The binder covered a surface made of a charged helix, an adjoining loop and neighbouring strands on the ferrous iron transporter FeoA-like domain-containing protein from Bacillota. The structures described here were predicted, and every binding outcome was inferred from them without any measurement.

Target sequence: MKTLEQLNIGDKMIVKNLSKESTVRRRLLDMGITPGVSLEVTGKAPFGDPIEILVRGYKLSLRKNEAESVMGE

Starting antibody Fv: VH: QVQLQQSGAELSKPGASVKMSCKASGYTFTSYIMHWIKQRPGQGLEWIGYIEPPNGFTEYNQNFKDKATLTADKSSSTAYMELSSLTSEDSAVYYCARLVSFDDYWGQGTTLTVSS VL: DIQLTQSPSSLAVSAGDNVTMSCKSSQSLSEDILGNLNFAWYQQKPGQSPKLLIYWASTRDSGVPDRFTGSGSGTDFTLTISRVQVEDLAIYYCHQTYEGYTFGGGTKLEIK

Modelled complex:
């Protein structure tokens, strides 16, 4: 089980769980980052923040702490 | 196509419980969360809670945490809501909905009438 | 909890008119990481379930005519419908997901 933050550009993940912290969890769910979804890392800024992903056919940019809250395989 | 088919109308007595269902088809049930929303006659929409079908995680509006219980059956792609200790305030249409910021699908609604 | 107050509660107009309705949030809504507001407009026609019209405050959902325009930020949000059609008869709800999930009380649009 890895966090999204640990992935490299081109890596894919199937989301298994999200952080218990309800504000971050709700924000991720509302953006379509839900348990069971597949995603791909498409970009990372020089310090790993933000991280760009492709999910459900569109691109999102996540902060490092948000990416640390997404766990999967 | 995505469809959310809800169970039929319910007539219940005060103090009883009711369990209603929302059968999903046309998409991968375990890849989306399911919301439940209440609408009383002539009133607005009120969020009840959601469930994450793959892991059973739930979150509730504080007003409903002692009223509603959300479950899901992955094998039948069906979400359930149970309402307990019914009162006349629970008479409403209840929707299940698959919501993300940019996409929504709603069931047709289940009407609950709690009669004295 | 964030409360959304819609105004007017109802209005009646002729087909072809332009209408504006507003939604005021009890707290300022902040943007997500992409700069998008967690604010939406829903349409509910008589006897139907709600349907998403506008998400991220100003982005039209797929298939929504361009006569529907959402705008606003902070605490003040507006839905404008230009050249109203008979089929636009509905109740319109605003919705926020910044903190919790809250709907406004609705604005009923009637066509004379």
């Amino acid at each position: 089980m890895k966090t999204l933050e640990q992935l490299n550009i081109g890596d894919k993940m199937i989301v298994k769980n999200l952080s218990k912290e309800s504000t971050v969890r709700r924000r991720l769910l509302d953006m379509g980052i839900t348990p069971g979804v597949s995603l791909e890392v498409t970009g990372k800024a020089p310090f790993g923040d933000p991280i760009e992903i492709l999910v459900r056919g569109y691109k999102l940019s996540l902060r490092k702490n948000e990416a640390e809250s997404v766990m999967g395989e | 196509q995505v469809q959310l088919q809800q169970s039929g109308a319910e007539l219940s007595k005060p103090g009883a419980s009711v369990k209603m269902s929302c059968k999903a088809s046309g998409y991968t049930f375990t890849s989306y969360i399911m919301h439940w929303i209440k609408q009383r006659p002539g009133q607005g929409l009120e969020w009840i809670g959601y469930i994450e079908p793959p892991n059973g995680f739930t979150e509730y509006n504080q007003n409903f945490k002692d009223k509603a219980t959300l479950t899901a059956d992955k094998s039948s792609s069906t979400a359930y809501m149970e309402l307990s200790s019914l009162t006349s305030e629970d008479s409403a249409v209840y929707y299940c909905a698959r919501l993300v910021s940019f996409d929504d699908y709603w069931g047709q609604g289940t009407t609950l009438t709690v009669s004295s | 909890d964030i409360q959304l107050t819609q105004s007017p509660s109802s209005l009646a107009v002729s087909a072809g008119d332009n209408v504006t309705m507003s939604c005021k949030s009890s707290q300022s809504l902040s943007e997500d990481i992409l700069g998008n507001l967690n604010f939406a407009w829903y349409q509910q026609k008589p006897g139907q379930s709600p349907k998403l019209l506008i998400y991220w405050a100003s982005t039209r959902d797929s298939g929504v005519p361009d006569r529907f325009t959402g705008s606003g930020s902070g605490t003040d949000f507006t839905l404008t419908i230009s050249r109203v059609q008979v089929e636009d008869l509905a109740i319109y709800y605003c919705h926020q997901t910044y903190e919790g999930y809250t709907f406004g009380g609705g604005t009923k649009l009637e066509i004379k």

Numbering is sequential along each chain. Binder residues are marked HC (heavy chain) or LC (light chain), and unmarked residues belong to the target. Each variant was built on, and compared with, the best design so far, called the template.

The first variant carried LC Leu34Asp in CDR-L1, where the leucine had rested against Leu60 and Ser61 on a target strand. The replacement was predicted to boost binding greatly and entered the template. The aspartate hydrogen-bonded to the backbone and side chain of Ser61, suggesting that this strand offered polar partners that leucine could not use.

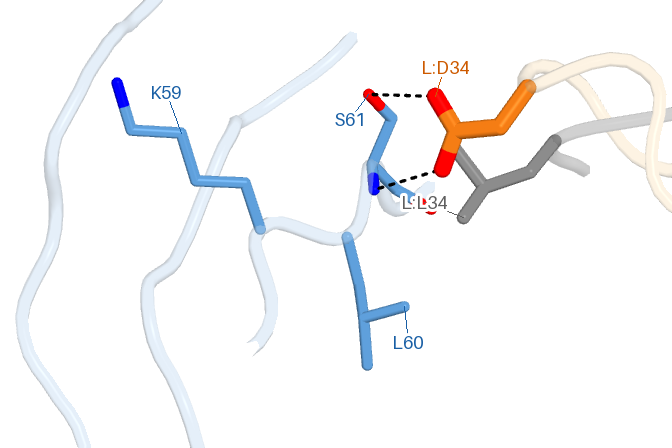
LC Leu34Asp, with the old side chain in gray, the new one in orange and target Lys59, Leu60 and Ser61 in blue. In every panel, a dashed line is a polar contact in that particular model; only those that persist from model to model count as bonds in the text.

HC Tyr32Gln replaced a CDR-H1 tyrosine that lay against Arg56 and hydrogen-bonded to it. The calculation disfavored this variant. Glutamine only grazed Thr34, Pro35 and Arg56, and hydrogen bonds from HC Ser31 to Gly36 and from HC Ser101 to the Asp30 backbone were lost. A flexible amide was probably a poor substitute for a broad ring beside the arginine.

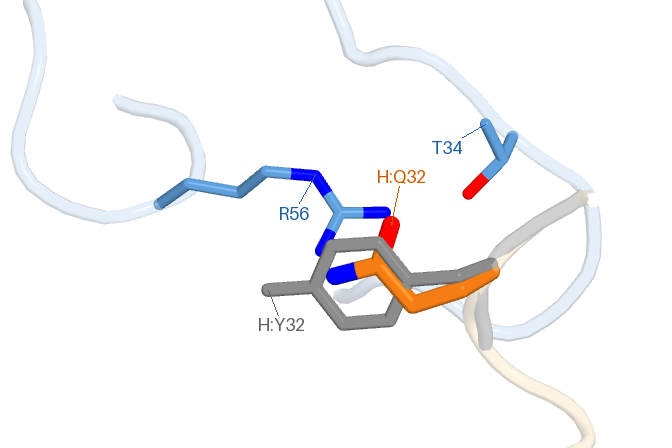
HC Tyr32Gln beside target Thr34 and Arg56.

HC Tyr50Asp in CDR-H2 was paired with LC Thr97Asn in CDR-L3. On the target helix, the tyrosine had touched Leu29 and the threonine had hydrogen-bonded to Asp30. Together they were predicted to diminish binding sharply. The new aspartate formed a salt bridge with Arg26, but the asparagine found no lasting partner and HC Ser31 lost its hydrogen bonds. The charge pair apparently could not offset these losses, although neither replacement was tested alone.

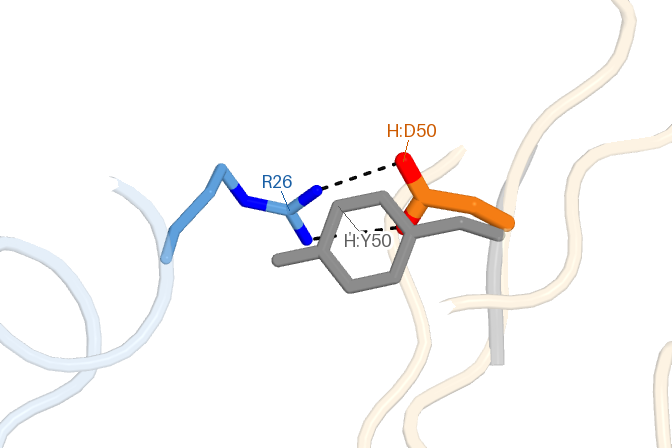
HC Tyr50Asp near target Arg26, with the old binder laid onto the new pose.

Another variant combined HC Val100Gly in CDR-H3 with LC Tyr55Lys in the framework. The valine had sat against Gly32, and the tyrosine had hydrogen-bonded to Tyr58. This pair was strongly disfavored by the calculation. Glycine scarcely reached Asp30, lysine held no stable contact, and the binder shifted on the target. Lost packing, a looser loop or the missing hydrogen bond could each have contributed.

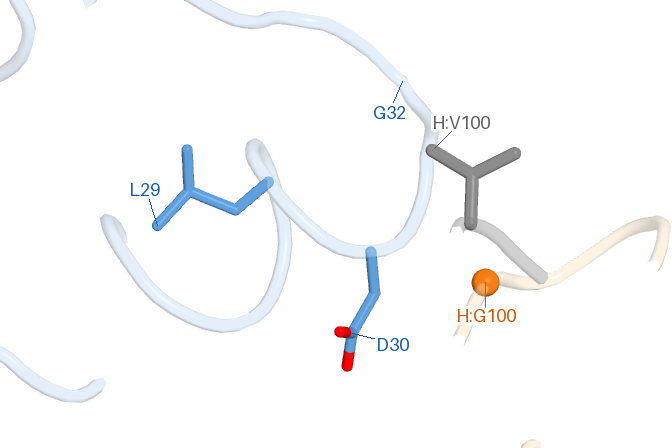
HC Val100Gly with target Leu29, Asp30 and Gly32.

HC Ser31Glu in CDR-H1 came with HC Phe102Tyr in CDR-H3. The serine had hydrogen-bonded to the Gly36 backbone and, through its own backbone, to Thr34 and Arg56, while the phenylalanine had leaned on Arg56 and Tyr58. The combination was predicted to be helpful and became the template. Glutamate kept the bonds to Thr34 and Arg56 and lay against Gly36. Tyrosine contacted Met31 and Tyr58 and hydrogen-bonded to the Met31 backbone. Its added hydroxyl offered a plausible explanation, but the gain could not be assigned to either replacement.

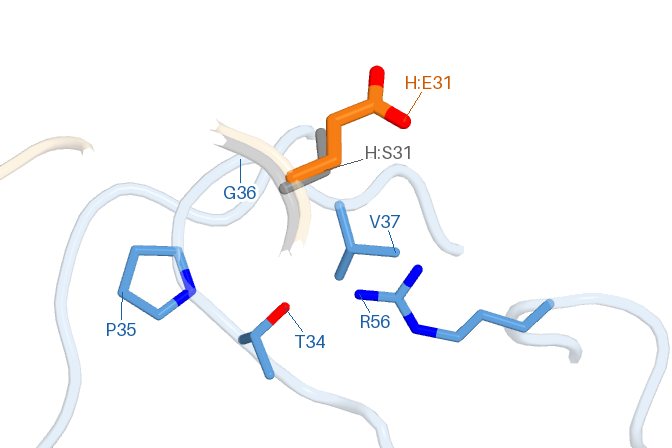
HC Ser31Glu among target Thr34, Pro35, Gly36, Val37 and Arg56.

HC Ser101Pro altered a CDR-H3 residue that held Asp30 through hydrogen bonds, including a link between their backbones. It was predicted to diminish binding. Proline still touched Asp30, but the hydrogen bonds vanished, as did neighbouring contacts with Met31 and Gly32. Having neither a backbone NH nor a polar side chain, proline probably could not sustain this network.

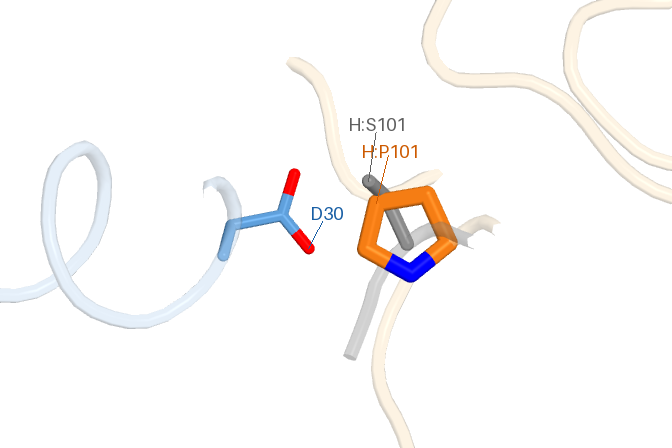
HC Ser101Pro next to target Asp30.

HC Tyr32Val returned to the tyrosine that engaged Arg56 by packing and hydrogen bonding. The replacement was predicted to be very harmful. Valine made only glancing contact with Thr34 and Arg56, and the like charges of HC Arg98 and target Arg56 now lay close together. As with glutamine, the result suggested that this site needed the reach and flat face of tyrosine.

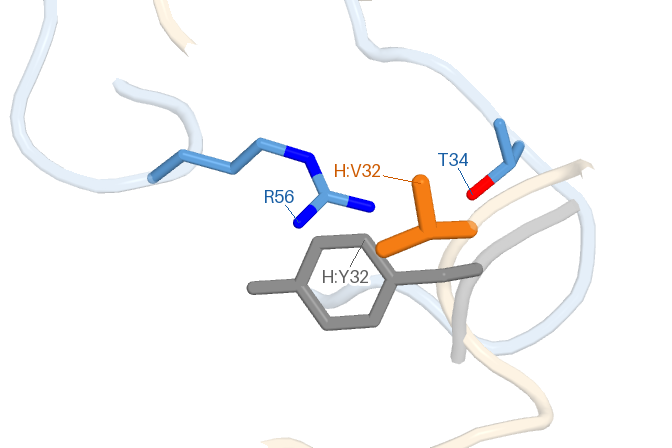
HC Tyr32Val beside target Thr34 and Arg56.

HC Val100Pro exchanged only the valine that covered Gly32. The calculation disfavored it heavily. Proline merely brushed Asp30, and HC Ser101 no longer packed against that residue. Like glycine, proline gave up the Gly32 contact, and its ring may also have strained the loop.

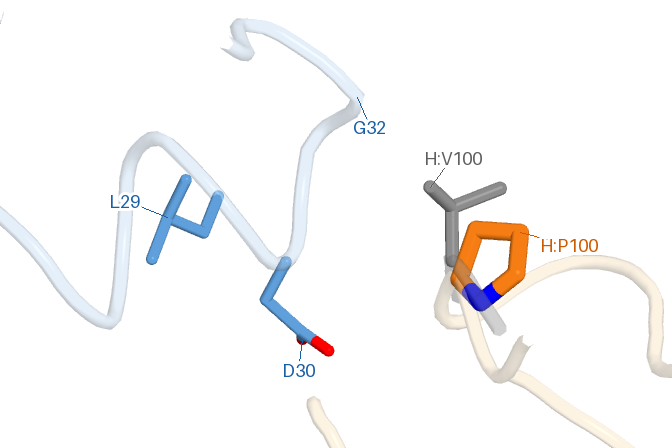
HC Val100Pro with target Leu29, Asp30 and Gly32.

HC Ser101Gln lengthened the side chain at the position hydrogen-bonded to Asp30. This variant was favored by the calculation and became the template. Glutamine preserved the backbone bonding, added a side-chain hydrogen bond to Asp30 and reached Met31. In contrast to proline, it seemed to extend the network while leaving the main chain free to participate.

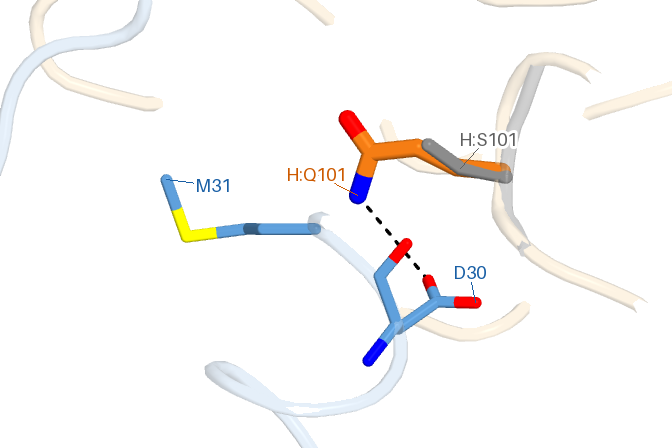
HC Ser101Gln next to target Asp30 and Met31.

In CDR-H2, HC Glu52Met replaced a glutamate that formed a salt bridge with Arg25 and touched Leu29 and Pro35. Binding was predicted to diminish greatly. The variant could not be placed reliably on the target, so its contacts were unknown. Loss of the charge partner for Arg25 was a possible cause.

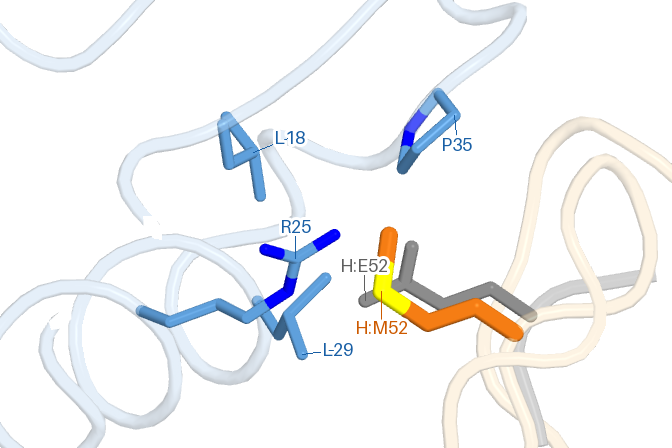
HC Glu52Met near target Leu18, Arg25, Leu29 and Pro35, with the variant laid onto the template's pose.

HC Phe57Asp and HC Tyr102Glu exchanged aromatic residues for acids. The CDR-H2 phenylalanine had lain along Arg25, and the tyrosine had contacted Met31, Arg56 and Tyr58. The pair was predicted to be highly harmful. Aspartate formed a salt bridge with Lys20, but glutamate had no persistent contact, and HC Gln101 lost part of its bonding to Asp30. A new charge pair again appeared insufficient to repay lost packing and hydrogen bonds.

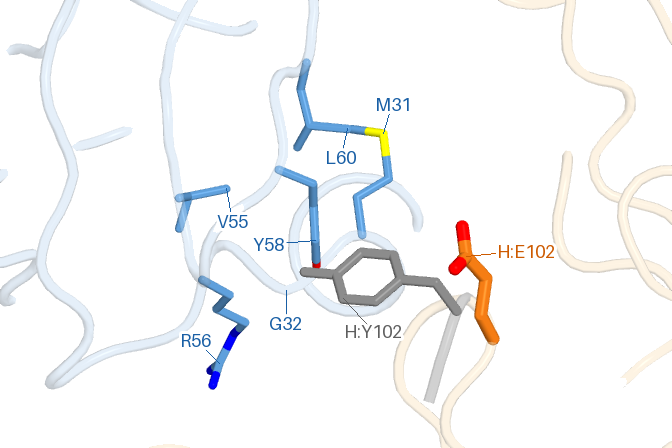
HC Tyr102Glu among target Met31, Gly32, Arg56 and Tyr58.

HC Pro54Leu, at a CDR-H2 contact with Pro35, was combined with HC Tyr102Phe, which reverted the tyrosine bonded to the Met31 backbone. The calculation strongly disfavored the result. Leucine still met Pro35, whereas phenylalanine retained only Tyr58, and HC Gln101 lost hydrogen bonds to Asp30. This was consistent with a role for the hydroxyl, though removing the rigid proline may also have mattered.

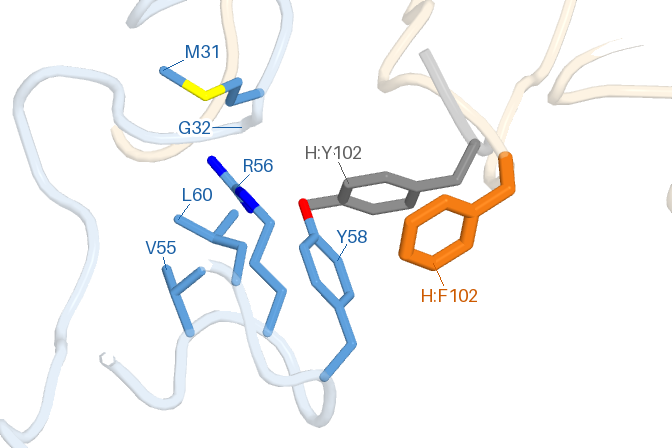
HC Tyr102Phe among target Met31, Gly32, Arg56 and Tyr58.

HC Ile33Leu in CDR-H1 accompanied LC Tyr55Phe. The isoleucine had fitted against Leu29 and Thr34, and the tyrosine had hydrogen-bonded to Tyr58. These replacements were predicted to be harmful. Leucine kept the same partners, but phenylalanine hardly touched Tyr58, and some bonding between HC Gln101 and Asp30 disappeared. Either the missing hydroxyl or the altered side-chain branching could have been responsible.

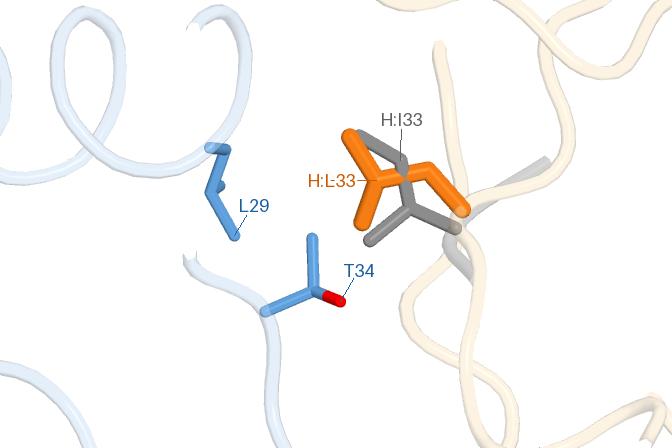
HC Ile33Leu against target Leu29 and Thr34.

LC Ile33Trp enlarged a CDR-L1 residue nestled against Pro50, Ser61, Leu62 and Arg63. It was disfavored by the calculation. Tryptophan kept only Pro50 and Arg63, suggesting that its bulky ring followed the strand less closely.

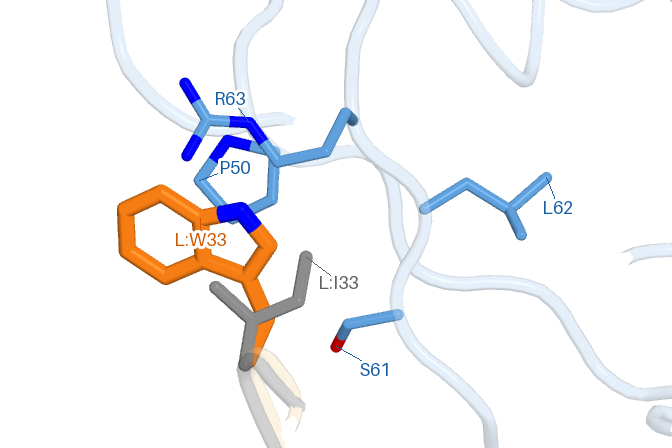
LC Ile33Trp with target Pro50, Ser61, Leu62 and Arg63.

HC Glu31Phe replaced the glutamate that touched Gly36 and bonded through its backbone to Thr34 and Arg56. The change was predicted to diminish binding. Phenylalanine made the same contacts, so these did not explain the outcome. Losses elsewhere, at Pro35, Asp30 and Arg56, hinted at an indirect effect.

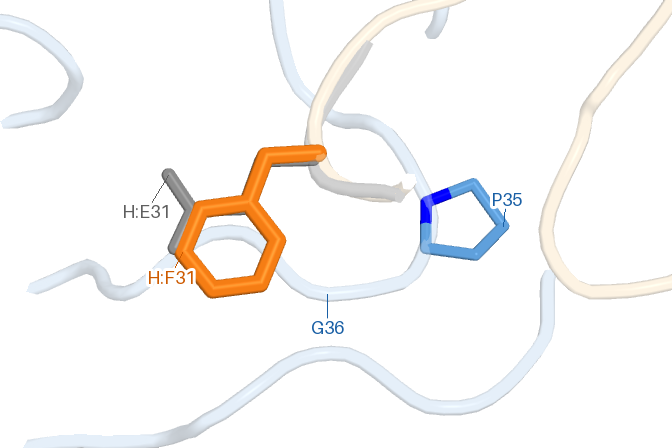
HC Glu31Phe beside target Pro35 and Gly36.

The best design carried LC Leu34Asp, HC Ser31Glu, HC Ser101Gln and HC Phe102Tyr. Its interface was modelled with confidence, and the calculation strongly favored it over the starting Fv.

Final sequence: VH: QVQLQQSGAELSKPGASVKMSCKASGYTFTEYIMHWIKQRPGQGLEWIGYIEPPNGFTEYNQNFKDKATLTADKSSSTAYMELSSLTSEDSAVYYCARLVQYDDYWGQGTTLTVSS VL: DIQLTQSPSSLAVSAGDNVTMSCKSSQSLSEDIDGNLNFAWYQQKPGQSPKLLIYWASTRDSGVPDRFTGSGSGTDFTLTISRVQVEDLAIYYCHQTYEGYTFGGGTKLEIK

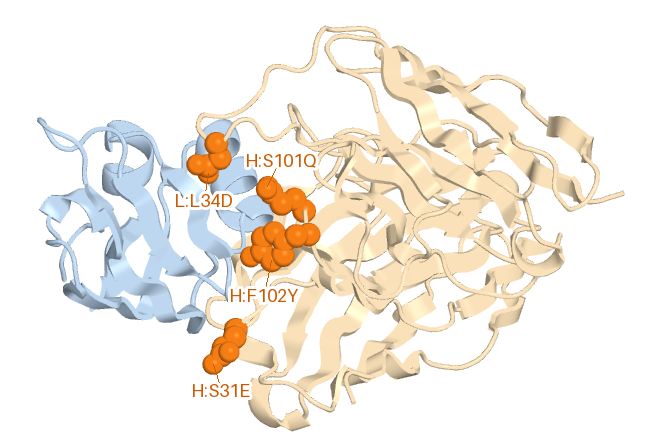
The final complex, with the target in pale blue, the binder in pale orange and side chains that differ from the start as orange spheres.

Overall, the predictions favored a binder that gripped Asp30, Met31 and Gly32 with CDR-H3, using valine at HC 100 for packing, glutamine at HC 101 for backbone and side-chain hydrogen bonds, and tyrosine at HC 102. Around this centre they favored tyrosine at HC 32 against Arg56, an acid at HC 52 opposite Arg25, aspartate at LC 34 for Ser61 and a compact hydrophobic residue at LC 33. Glutamate was preferred to phenylalanine at HC 31. Support for the rings at HC 50, HC 57 and HC 102, and for the hydroxyls at HC 102, LC 55 and LC 97, came only from paired replacements and was less certain. The predictions argued against proline at HC 100 or HC 101, smaller residues at HC 32, tryptophan at LC 33, and trading aromatic packing for new salt bridges.